# Mutating a nanobody against a bacterial DUF3088 domain-containing protein

Target, a bacterial DUF3088 domain-containing protein: MRDTLYVLRPGFSDKGAVWFCPYSAQVIGLLTYYPRLRETLDVVELDFMKPRYPVATLLGEDHQSLPVLVLGAGSPSSAKDVHVEEAGGVRYVSKTIEILRYLAATRGLPAPH

Starting nanobody (numbered sequentially, not by an antibody scheme): QVQLQESGGGLVQPGGSLRLSCAASGSTFSIYSMGWYRQAPGKQRELVAAIAINGRAVYADSVKGRFTISRDNAKNTVYLQMNSLKPEDTAVYYCTAYDLETPREYWGQGTQVTVSS

Computed backbone of the complex, before any changes:
Amino acid sequence: MRDTLYVLRPGFSDKGAVWFCPYSAQVIGLLTYYPRLRETLDVVELDFMKPRYPVATLLGEDHQSLPVLVLGAGSPSSAKDVHVEEAGGVRYVSKTIEILRYLAATRGLPAPH
Amino acid sequence: QVQLQESGGGLVQPGGSLRLSCAASGSTFSIYSMGWYRQAPGKQRELVAAIAINGRAVYADSVKGRFTISRDNAKNTVYLQMNSLKPEDTAVYYCTAYDLETPREYWGQGTQVTVSS
């Protein structure tokens, strides 16, 4: 299993308007800067409305914020200034800046400033 | 490749009950979650309920307390017990299964549920 990056699908409706998620956009931006990064992970776009399936069944209803990086079985369990969390035997990184740090460190990319 | 077969839909009066079933076949070893979406005419699809292989279940707010999802892992089958049905539950209900390894979501052909007097 590869690392999987779950992001909010842009153009979602909420409070009578259409939005995008700026945090999801940051991790997608990294993929735009370094397109070969996509060769090392999968990207899955989810709808805004909760429950955010399949993240909700995977991590639990209290851990549905996006973006989230779910780690593959062989992926490093640590990186500098990254809090790797666990739910139901699944390891993940939930804070956007830490997702960027983890991907940069594990893929040999420049670190986020 | 995963095939999903739904059954149990039909016509029921308000306040009644139905039980949907969905069996998965094919390459099912990596299926982590199974569940149900529904879609009424002119509306966006919505997740109704889903359940992971470890038994963790989630529900849409609109069905909490009325619907119960369960799973038989040995049979690769998911069940949706729908109680206290309302006209607004009328929709095509689609079985779904999520393969964590690919990752990929699989869909059934849908089964119609109609709640009407």

Nothing here was measured: the structures and all effects on binding are a prediction model's estimates, plausible at best.

## Mutant 1

The nanobody received p.Ile51Thr in CDR2, plus p.Thr102Ser and p.Pro103Val in CDR3. Ile51 had grazed the target's Thr57, while Thr102 brushed its Asp42 and Pro103 rested against that residue.

Predicted affinity was lower than for the starting design, which remained the running best. Val103 still met Asp42, but Ser102 made no lasting contact and the nanobody's Glu101 stopped packing against target Met1. Removing the rigid proline may have loosened the loop.

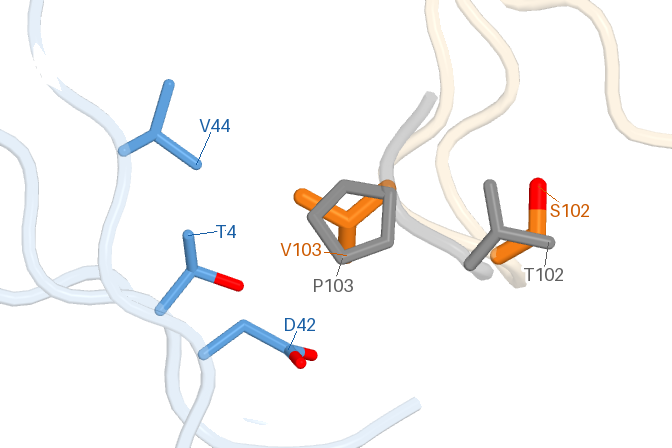
The mutations p.Pro103Val and p.Thr102Ser near target Thr4, Asp42 and Val44, with old side chains gray, new ones orange and target residues blue. Here and below, any dashes link polar atoms that lie close in one sampled model; the discussion ignores those that don't recur across predictions.

## Mutant 2

Next came p.Ser33Gly in CDR1, with p.Ile51Val and p.Val58Leu in CDR2. Ser33 had hydrogen-bonded to the target's Tyr53 and Thr57, Ile51 skimmed Thr57, and Val58 sat among target Pro51, Ala56, Thr57 and Glu61.

The mutant came out far behind in the prediction, with no reliable placement on the target. Glycine gives up a side chain and leucine needs more room than valine, so either could have spoiled the fit.

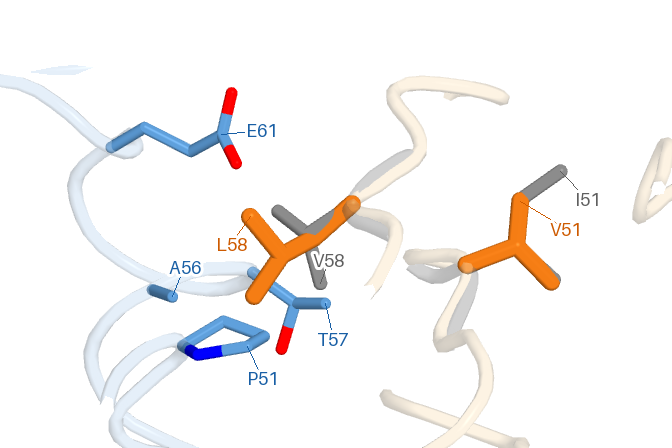
The mutations p.Val58Leu and p.Ile51Val, overlaid on the earlier pose, with target Pro51, Ala56, Thr57 and Glu61.

## Mutant 3

This mutant paired p.Arg56Tyr in CDR2 with p.Tyr98Ile in CDR3. Arg56 had hydrogen-bonded to the backbone of the target's helical Thr57 and Leu58 and lain against Gly60. Tyr98 had hydrogen-bonded to target Tyr6 and covered Tyr53 and Pro54.

It was expected to be a much weaker binder, and its position was uncertain. Tyrosine cannot reproduce arginine's spread of hydrogen-bond donors, and isoleucine lacks a flat ring, so both mutations were suspects.

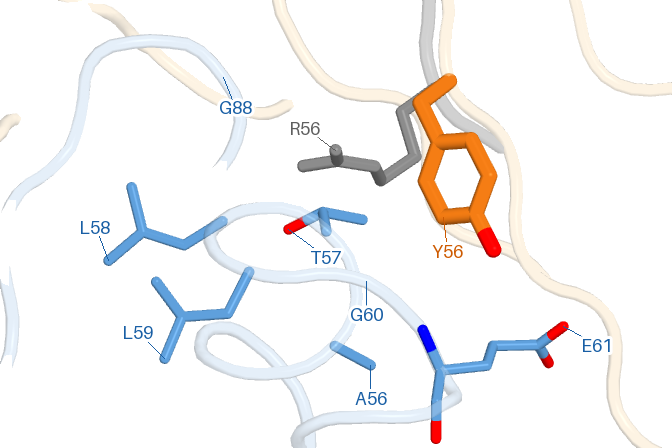
The mutation p.Arg56Tyr, superposed on the earlier pose, beside target Thr57, Leu58 and Gly60.

## Mutant 4

The mutations were p.Arg56Lys, p.Tyr59Ser and p.Pro103Ala. Arg56 had held the target helix's backbone, CDR2's Tyr59 lightly touched target Pro51 and Glu61, and Pro103 leaned on Asp42.

The predicted effect was strongly negative, and no dependable pose emerged. Lysine preserved the charge, hinting that arginine's forked guanidinium group mattered, though the other mutations could also have been responsible.

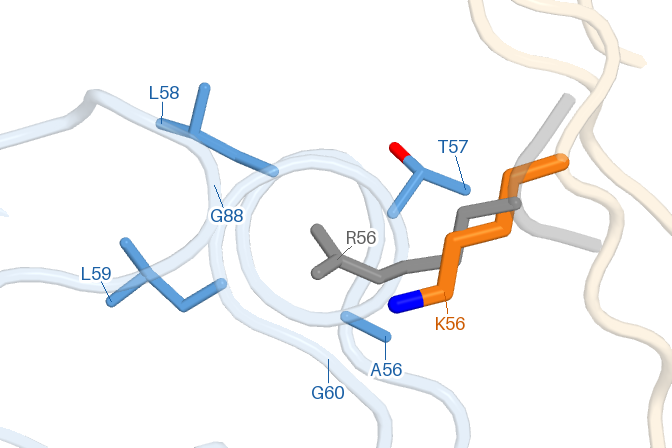
The mutation p.Arg56Lys with target Thr57, Leu58 and Gly60.

## Mutant 5

CDR3 took p.Tyr98Phe and p.Leu100Arg. Tyr98 had lain against target Tyr53 and Pro54 and hydrogen-bonded to Tyr6, while Leu100 contacted Met1 and Leu58.

The pair ranked higher and became the running best. Phe98 kept the ring packing and made a backbone hydrogen bond with Tyr53, so the bond to Tyr6 appeared dispensable. Arg100 retained both of leucine's partners and reached target Val90, probably because its long hydrocarbon stem could pack while the charged tip stayed wet. Neither mutation could be credited alone.

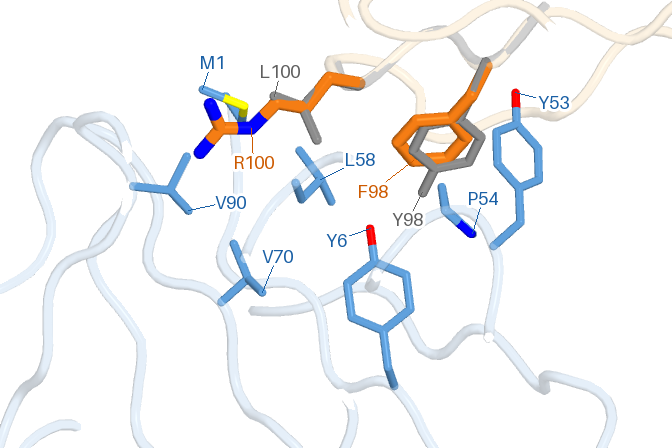
The mutations p.Tyr98Phe and p.Leu100Arg among target Met1, Tyr6, Tyr53, Pro54, Leu58 and Val90.

## Mutant 6

Here p.Ser33Tyr accompanied p.Phe98Tyr. Both old residues had packed against the target's Tyr53, with Ser33 also bonding to Thr57 and Phe98 touching Pro54.

Predicted affinity was far lower, with no convincing docked position. Since the starting design had accommodated Tyr98, the likelier cause was forcing a large ring into serine's small space.

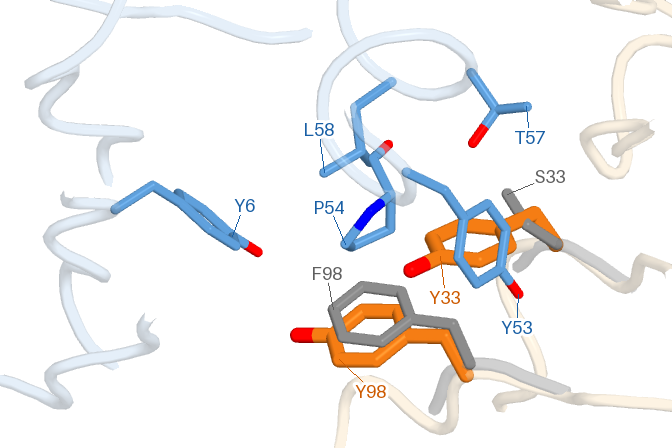
The mutations p.Phe98Tyr and p.Ser33Tyr, placed on the earlier pose, with target Tyr6, Tyr53, Pro54 and Thr57.

## Mutant 7

This one combined p.Tyr32Val in CDR1, p.Ala52Ser in CDR2 and p.Phe98Leu. The old residues had rested on target Leu58, on Thr57, and on Tyr53 and Pro54, respectively.

It ranked much lower and could not be placed with confidence. Two aromatic rings had become smaller aliphatic groups, which presumably covered the helix and Tyr53 less well.

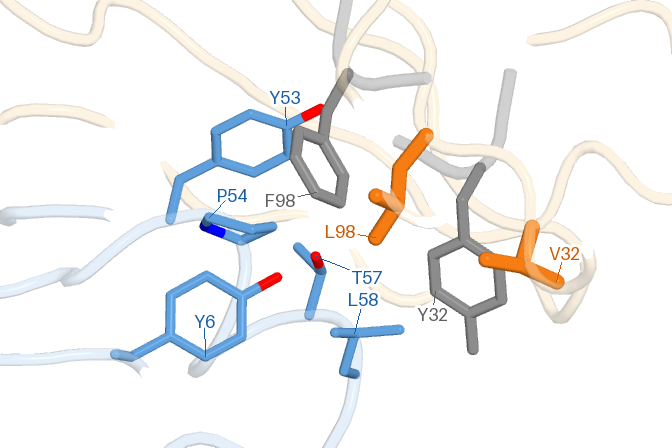
The mutations p.Phe98Leu and p.Tyr32Val near target Tyr53, Pro54 and Leu58.

## Mutant 8

The changes were p.Val58Phe and p.Pro103Arg. Val58 had nestled among target Pro51, Ala56, Thr57 and Glu61, and Pro103 lay on Asp42.

The prediction put this mutant far behind, and the nanobody shifted. Phe58 kept only Pro51 and Glu61, while Arg103 reached target Met1 and the backbone of Val70 and Leu71. The nanobody's Arg56 gained a salt bridge to Glu61, but its Tyr32 lost Leu58, and Ser33 and Ala52 lost their contacts with Thr57. The new interactions apparently did not repay the weakened grip on the helix.

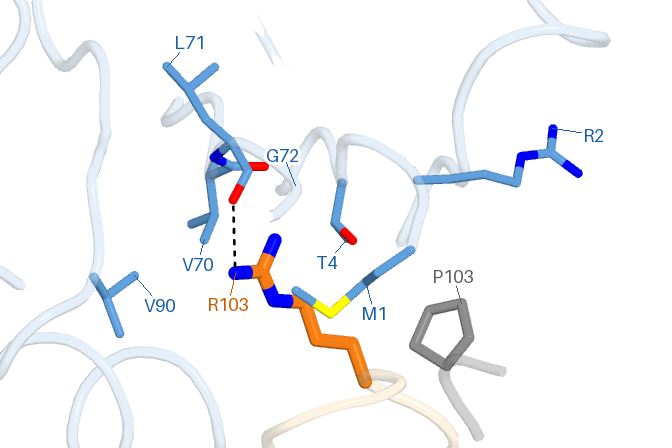
The mutation p.Pro103Arg with target Met1, Val70 and Leu71.

## Mutant 9

The nanobody was given p.Arg56Gly, p.Pro103Leu and, in CDR3, p.Glu105Met. Arg56 had bonded to the target helix, Pro103 touched Asp42, and Glu105 lay against Tyr53.

A much weaker binder was expected, and the pose was unresolved. Glycine removed everything arginine's side chain had offered the helix, a plausible cause, although not an isolated one.

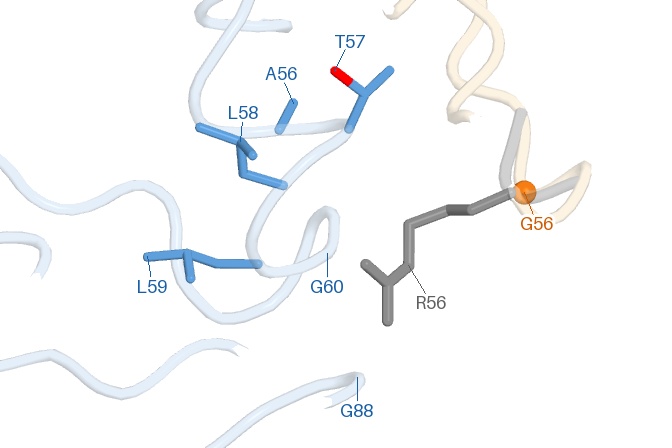
The mutation p.Arg56Gly, overlaid on the earlier pose, by target Thr57, Leu58 and Gly60.

## Mutant 10

This mutant carried p.Arg56Tyr, p.Arg100Phe and p.Pro103Lys. Arg56 had engaged the backbone of target Thr57 and Leu58, Arg100 spanned Met1, Leu58 and Val90, and Pro103 met Asp42.

Predicted affinity fell sharply, leaving no trustworthy complex. Lysine might have been expected to suit the acidic Asp42, but any such benefit was seemingly outweighed by losing the two arginines or the proline.

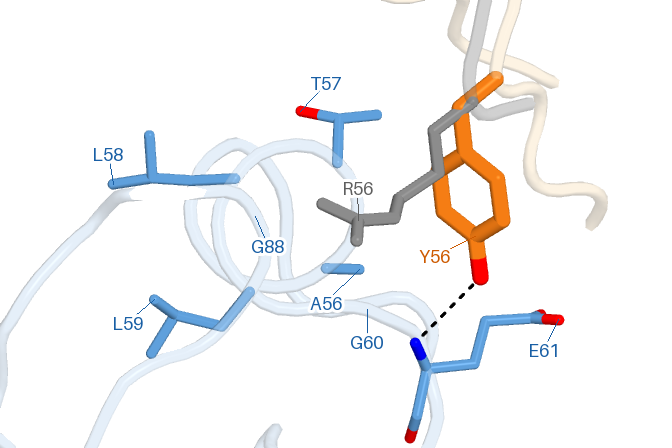
The mutation p.Arg56Tyr alongside target Thr57, Leu58, Gly60 and Glu61.

## Mutant 11

Then came p.Ser33Tyr, p.Arg56Glu and p.Tyr59Phe. Ser33 had bonded to target Tyr53 and Thr57, Arg56 to the helix backbone, and Tyr59 had only brushed Pro51 and Glu61.

The predicted effect was severely negative, without a credible pose. Beyond possible crowding by the new Tyr33, glutamate cannot donate hydrogen bonds to backbone carbonyls and might have been repelled by target Glu61.

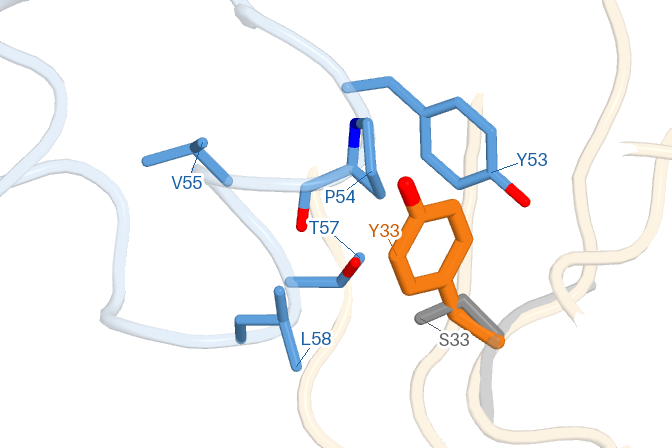
The mutation p.Ser33Tyr, superposed on the earlier pose, with target Tyr53, Pro54 and Thr57.

## Mutant 12

The mutations were p.Tyr32His, p.Ser33Ala and p.Glu105Met. Tyr32 had leaned on target Leu58, Ser33 bonded to Tyr53 and Thr57, and Glu105 touched Tyr53.

This mutant came out ahead in the prediction, and all three mutations joined the running best. His32 packed against Thr57 and Leu58 and hydrogen-bonded to Thr57, perhaps replacing serine's bond. Ala33 kept the backbone bond to Tyr53 and packed against both it and Thr57. Met105 offered Tyr53 a nonpolar neighbor, probably a better match than a carboxylate.

Elsewhere, the nanobody's Thr96 switched from packing against Tyr53 to hydrogen-bonding with it, and Pro103 reached target Val44. Ala52 lost Thr57 and Arg100 lost Val90.

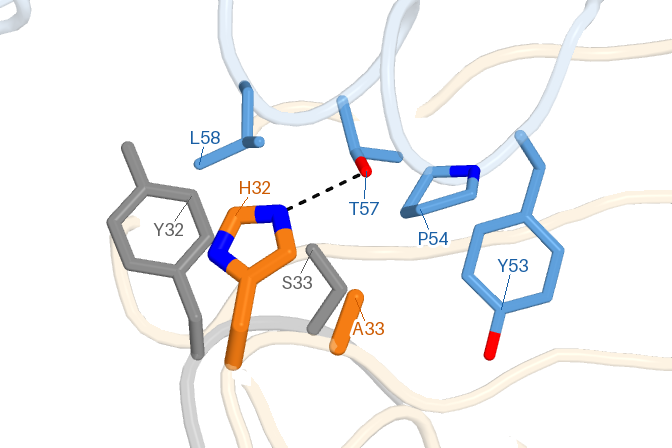
The mutations p.Ser33Ala and p.Tyr32His against target Tyr53, Thr57 and Leu58.

## Mutant 13

This one introduced p.His32Tyr, p.Ala33Pro and p.Glu101Ser. His32 had held target Thr57 and Leu58, Ala33 fitted against Tyr53 and Thr57, and CDR3's Glu101 grazed Met1.

It ranked far lower. Tyr32 found no stable partner, Pro33 kept only the backbone bond to Tyr53, and Ser101 still grazed Met1. The nanobody's Ala52 regained Thr57, but Arg56 no longer packed against Thr57 or Gly60, and Phe98 came off Tyr53. The CDR1 mutations had probably disturbed the seating of neighboring loops.

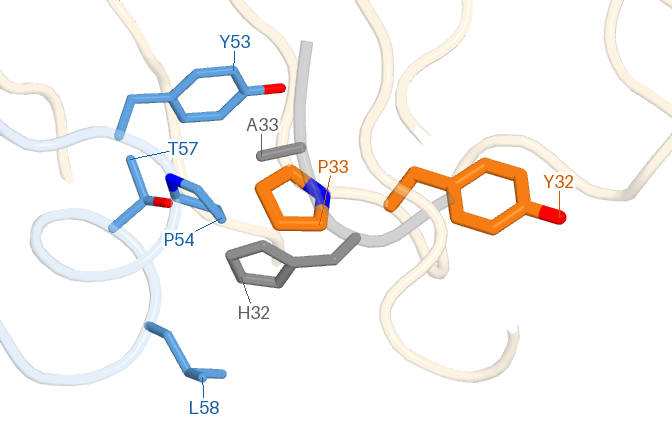
The mutations p.Ala33Pro and p.His32Tyr near target Tyr53, Thr57 and Leu58.

## Mutant 14

Here p.Tyr59His came with p.Arg100Lys. Tyr59 had skimmed target Pro51 and Glu61, and Arg100 lay across Met1 and Leu58.

Predicted affinity was much lower. His59 behaved like the tyrosine, but Lys100 kept only Met1, and the nanobody's Ala33 lost Thr57. Its framework Arg45 lost a salt bridge to target Asp47, along with an unfavorable approach to Arg9. Both leucine and arginine had reached Leu58, so that packing may matter more than charge, though it hardly explained so large a drop.

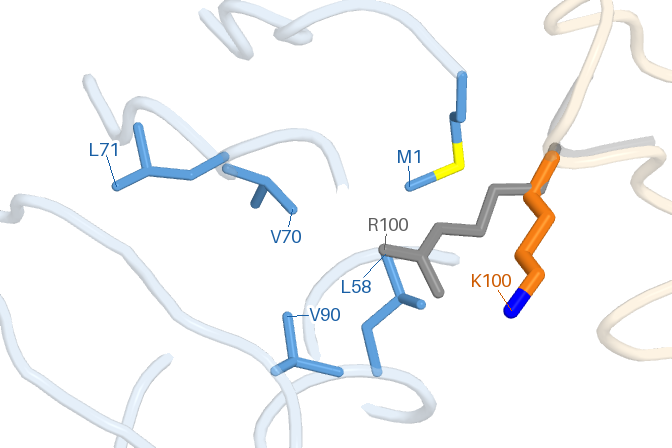
The mutation p.Arg100Lys with target Met1, Leu58 and Val90.

## Mutant 15

This mutant joined p.His32Tyr to p.Ala97Ile in CDR3. His32 had contacted target Thr57 and Leu58, whereas Ala97 made only glancing contact with Tyr53.

It was expected to bind much more weakly, and its placement was doubtful. Tyr32 had been tolerated earlier alongside Ser33, but here neither position may have supplied a bond to Thr57. The bulkier Ile97 could also have distorted the loop's base.

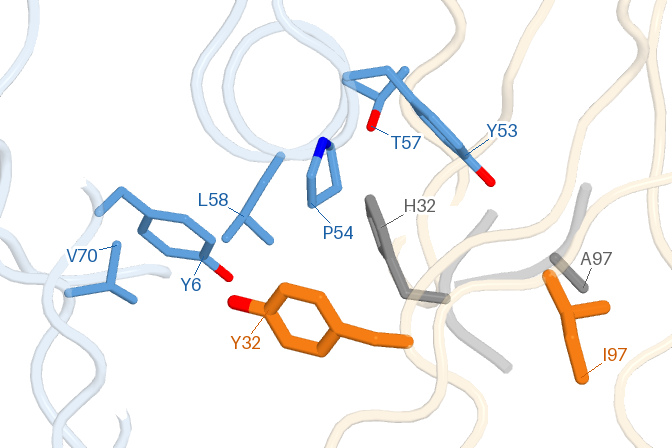
The mutations p.His32Tyr and p.Ala97Ile near target Tyr53, Thr57 and Leu58.

## Mutant 16

The changes were p.Arg56Ile and p.Glu101Trp. Arg56 had bonded to the backbone of target Thr57 and Leu58, and Glu101 just reached Met1.

The mutant fell far behind in the prediction, with no settled pose. Isoleucine's side chain cannot hydrogen-bond, which fitted the pattern at position 56, although the large tryptophan may have contributed.

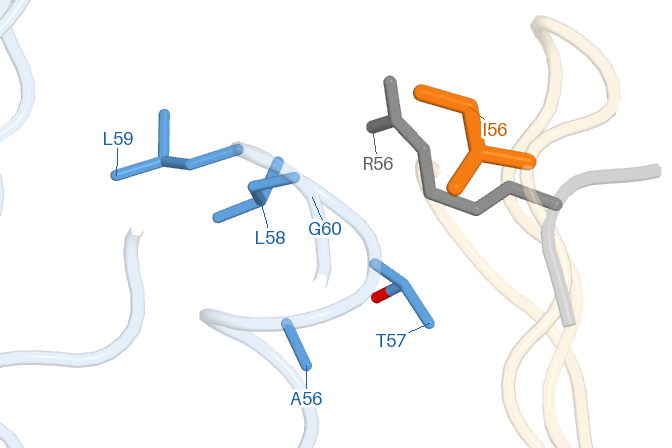
The mutation p.Arg56Ile beside target Thr57, Leu58 and Gly60.

## Mutant 17

Next were p.Ala33Gly and p.Val58Ile. Ala33 had packed against target Tyr53 and Thr57, and Val58 against Pro51, Ala56, Thr57 and Glu61.

The predicted effect was strongly negative. Ile58 kept valine's partners and added Tyr53, and the nanobody's Ala52 regained Thr57, but Gly33 retained only its backbone bond. The nanobody also lost the hydrogen bond from Thr96 to Tyr53 and the salt bridge from Arg45 to Asp47. A gap at position 33, or extra bulk at 58, may have unsettled Tyr53.

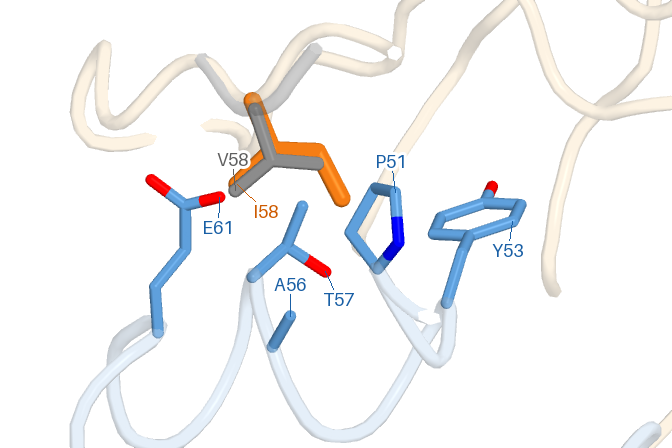
The mutation p.Val58Ile among target Pro51, Tyr53, Ala56, Thr57 and Glu61.

## Mutant 18

This mutant combined p.Phe29Ser in CDR1, p.Ile53Thr in CDR2 and p.Glu101Ser. Neither Phe29 nor Ile53 had consistently touched the target, and Glu101 only brushed Met1.

Predicted affinity was higher, making this the running best. The new side chains stayed just as peripheral, but the nanobody's His32 gained a hydrogen bond to the backbone of target Leu58. The mutated residues' own contacts did not explain the gain; a subtle adjustment of the loops might.

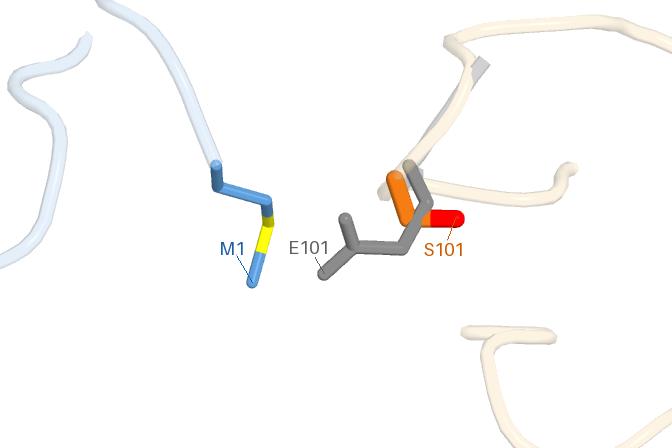
The mutation p.Glu101Ser next to target Met1.

## What the predictions favored

The best design overall was mutant 18, which also carried the mutations of mutants 5 and 12. It ranked far higher than the start and had a confidently predicted interface.

Its sequence: QVQLQESGGGLVQPGGSLRLSCAASGSTSSIHAMGWYRQAPGKQRELVAAIATNGRAVYADSVKGRFTISRDNAKNTVYLQMNSLKPEDTAVYYCTAFDRSTPRMYWGQGTQVTVSS

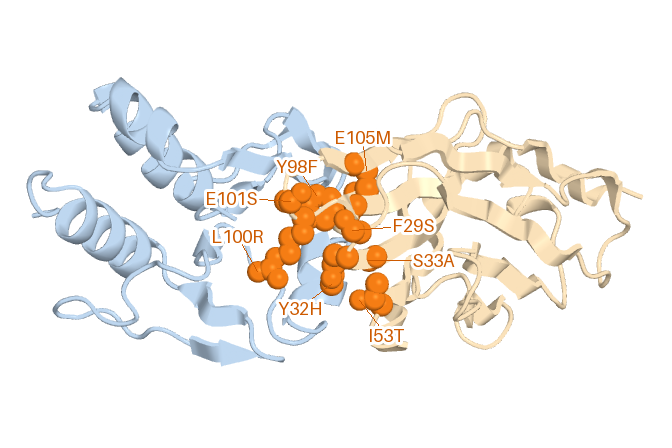
The final complex, with the target pale blue, the nanobody pale orange and side chains that differ from the start as orange spheres.

The predictions favored enclosing the target's Tyr53 in mostly nonpolar side chains: the nanobody's Ala33, Ala50, Phe98 and Met105 and its framework Tyr37 and Leu47, with hydrogen bonds from Thr96 and the backbone at 33. Position 33 appeared to need a small side chain, alanine or serine, and position 98 an aromatic ring.

Along the target helix, they favored His32 and Arg56 for hydrogen bonds to Thr57 and Leu58, a compact Val58 between Pro51 and the helix, and Arg100 reaching both Met1 and Leu58. Pro103 covered target Asp42 and Val44.

They disfavored every mutant that replaced Arg56 or Pro103, enlarged Val58, put glycine, proline or tyrosine at 33, made 98 aliphatic, or put lysine or phenylalanine at 100. Since mutations always came in groups, these preferences were inferred from patterns rather than from single substitutions.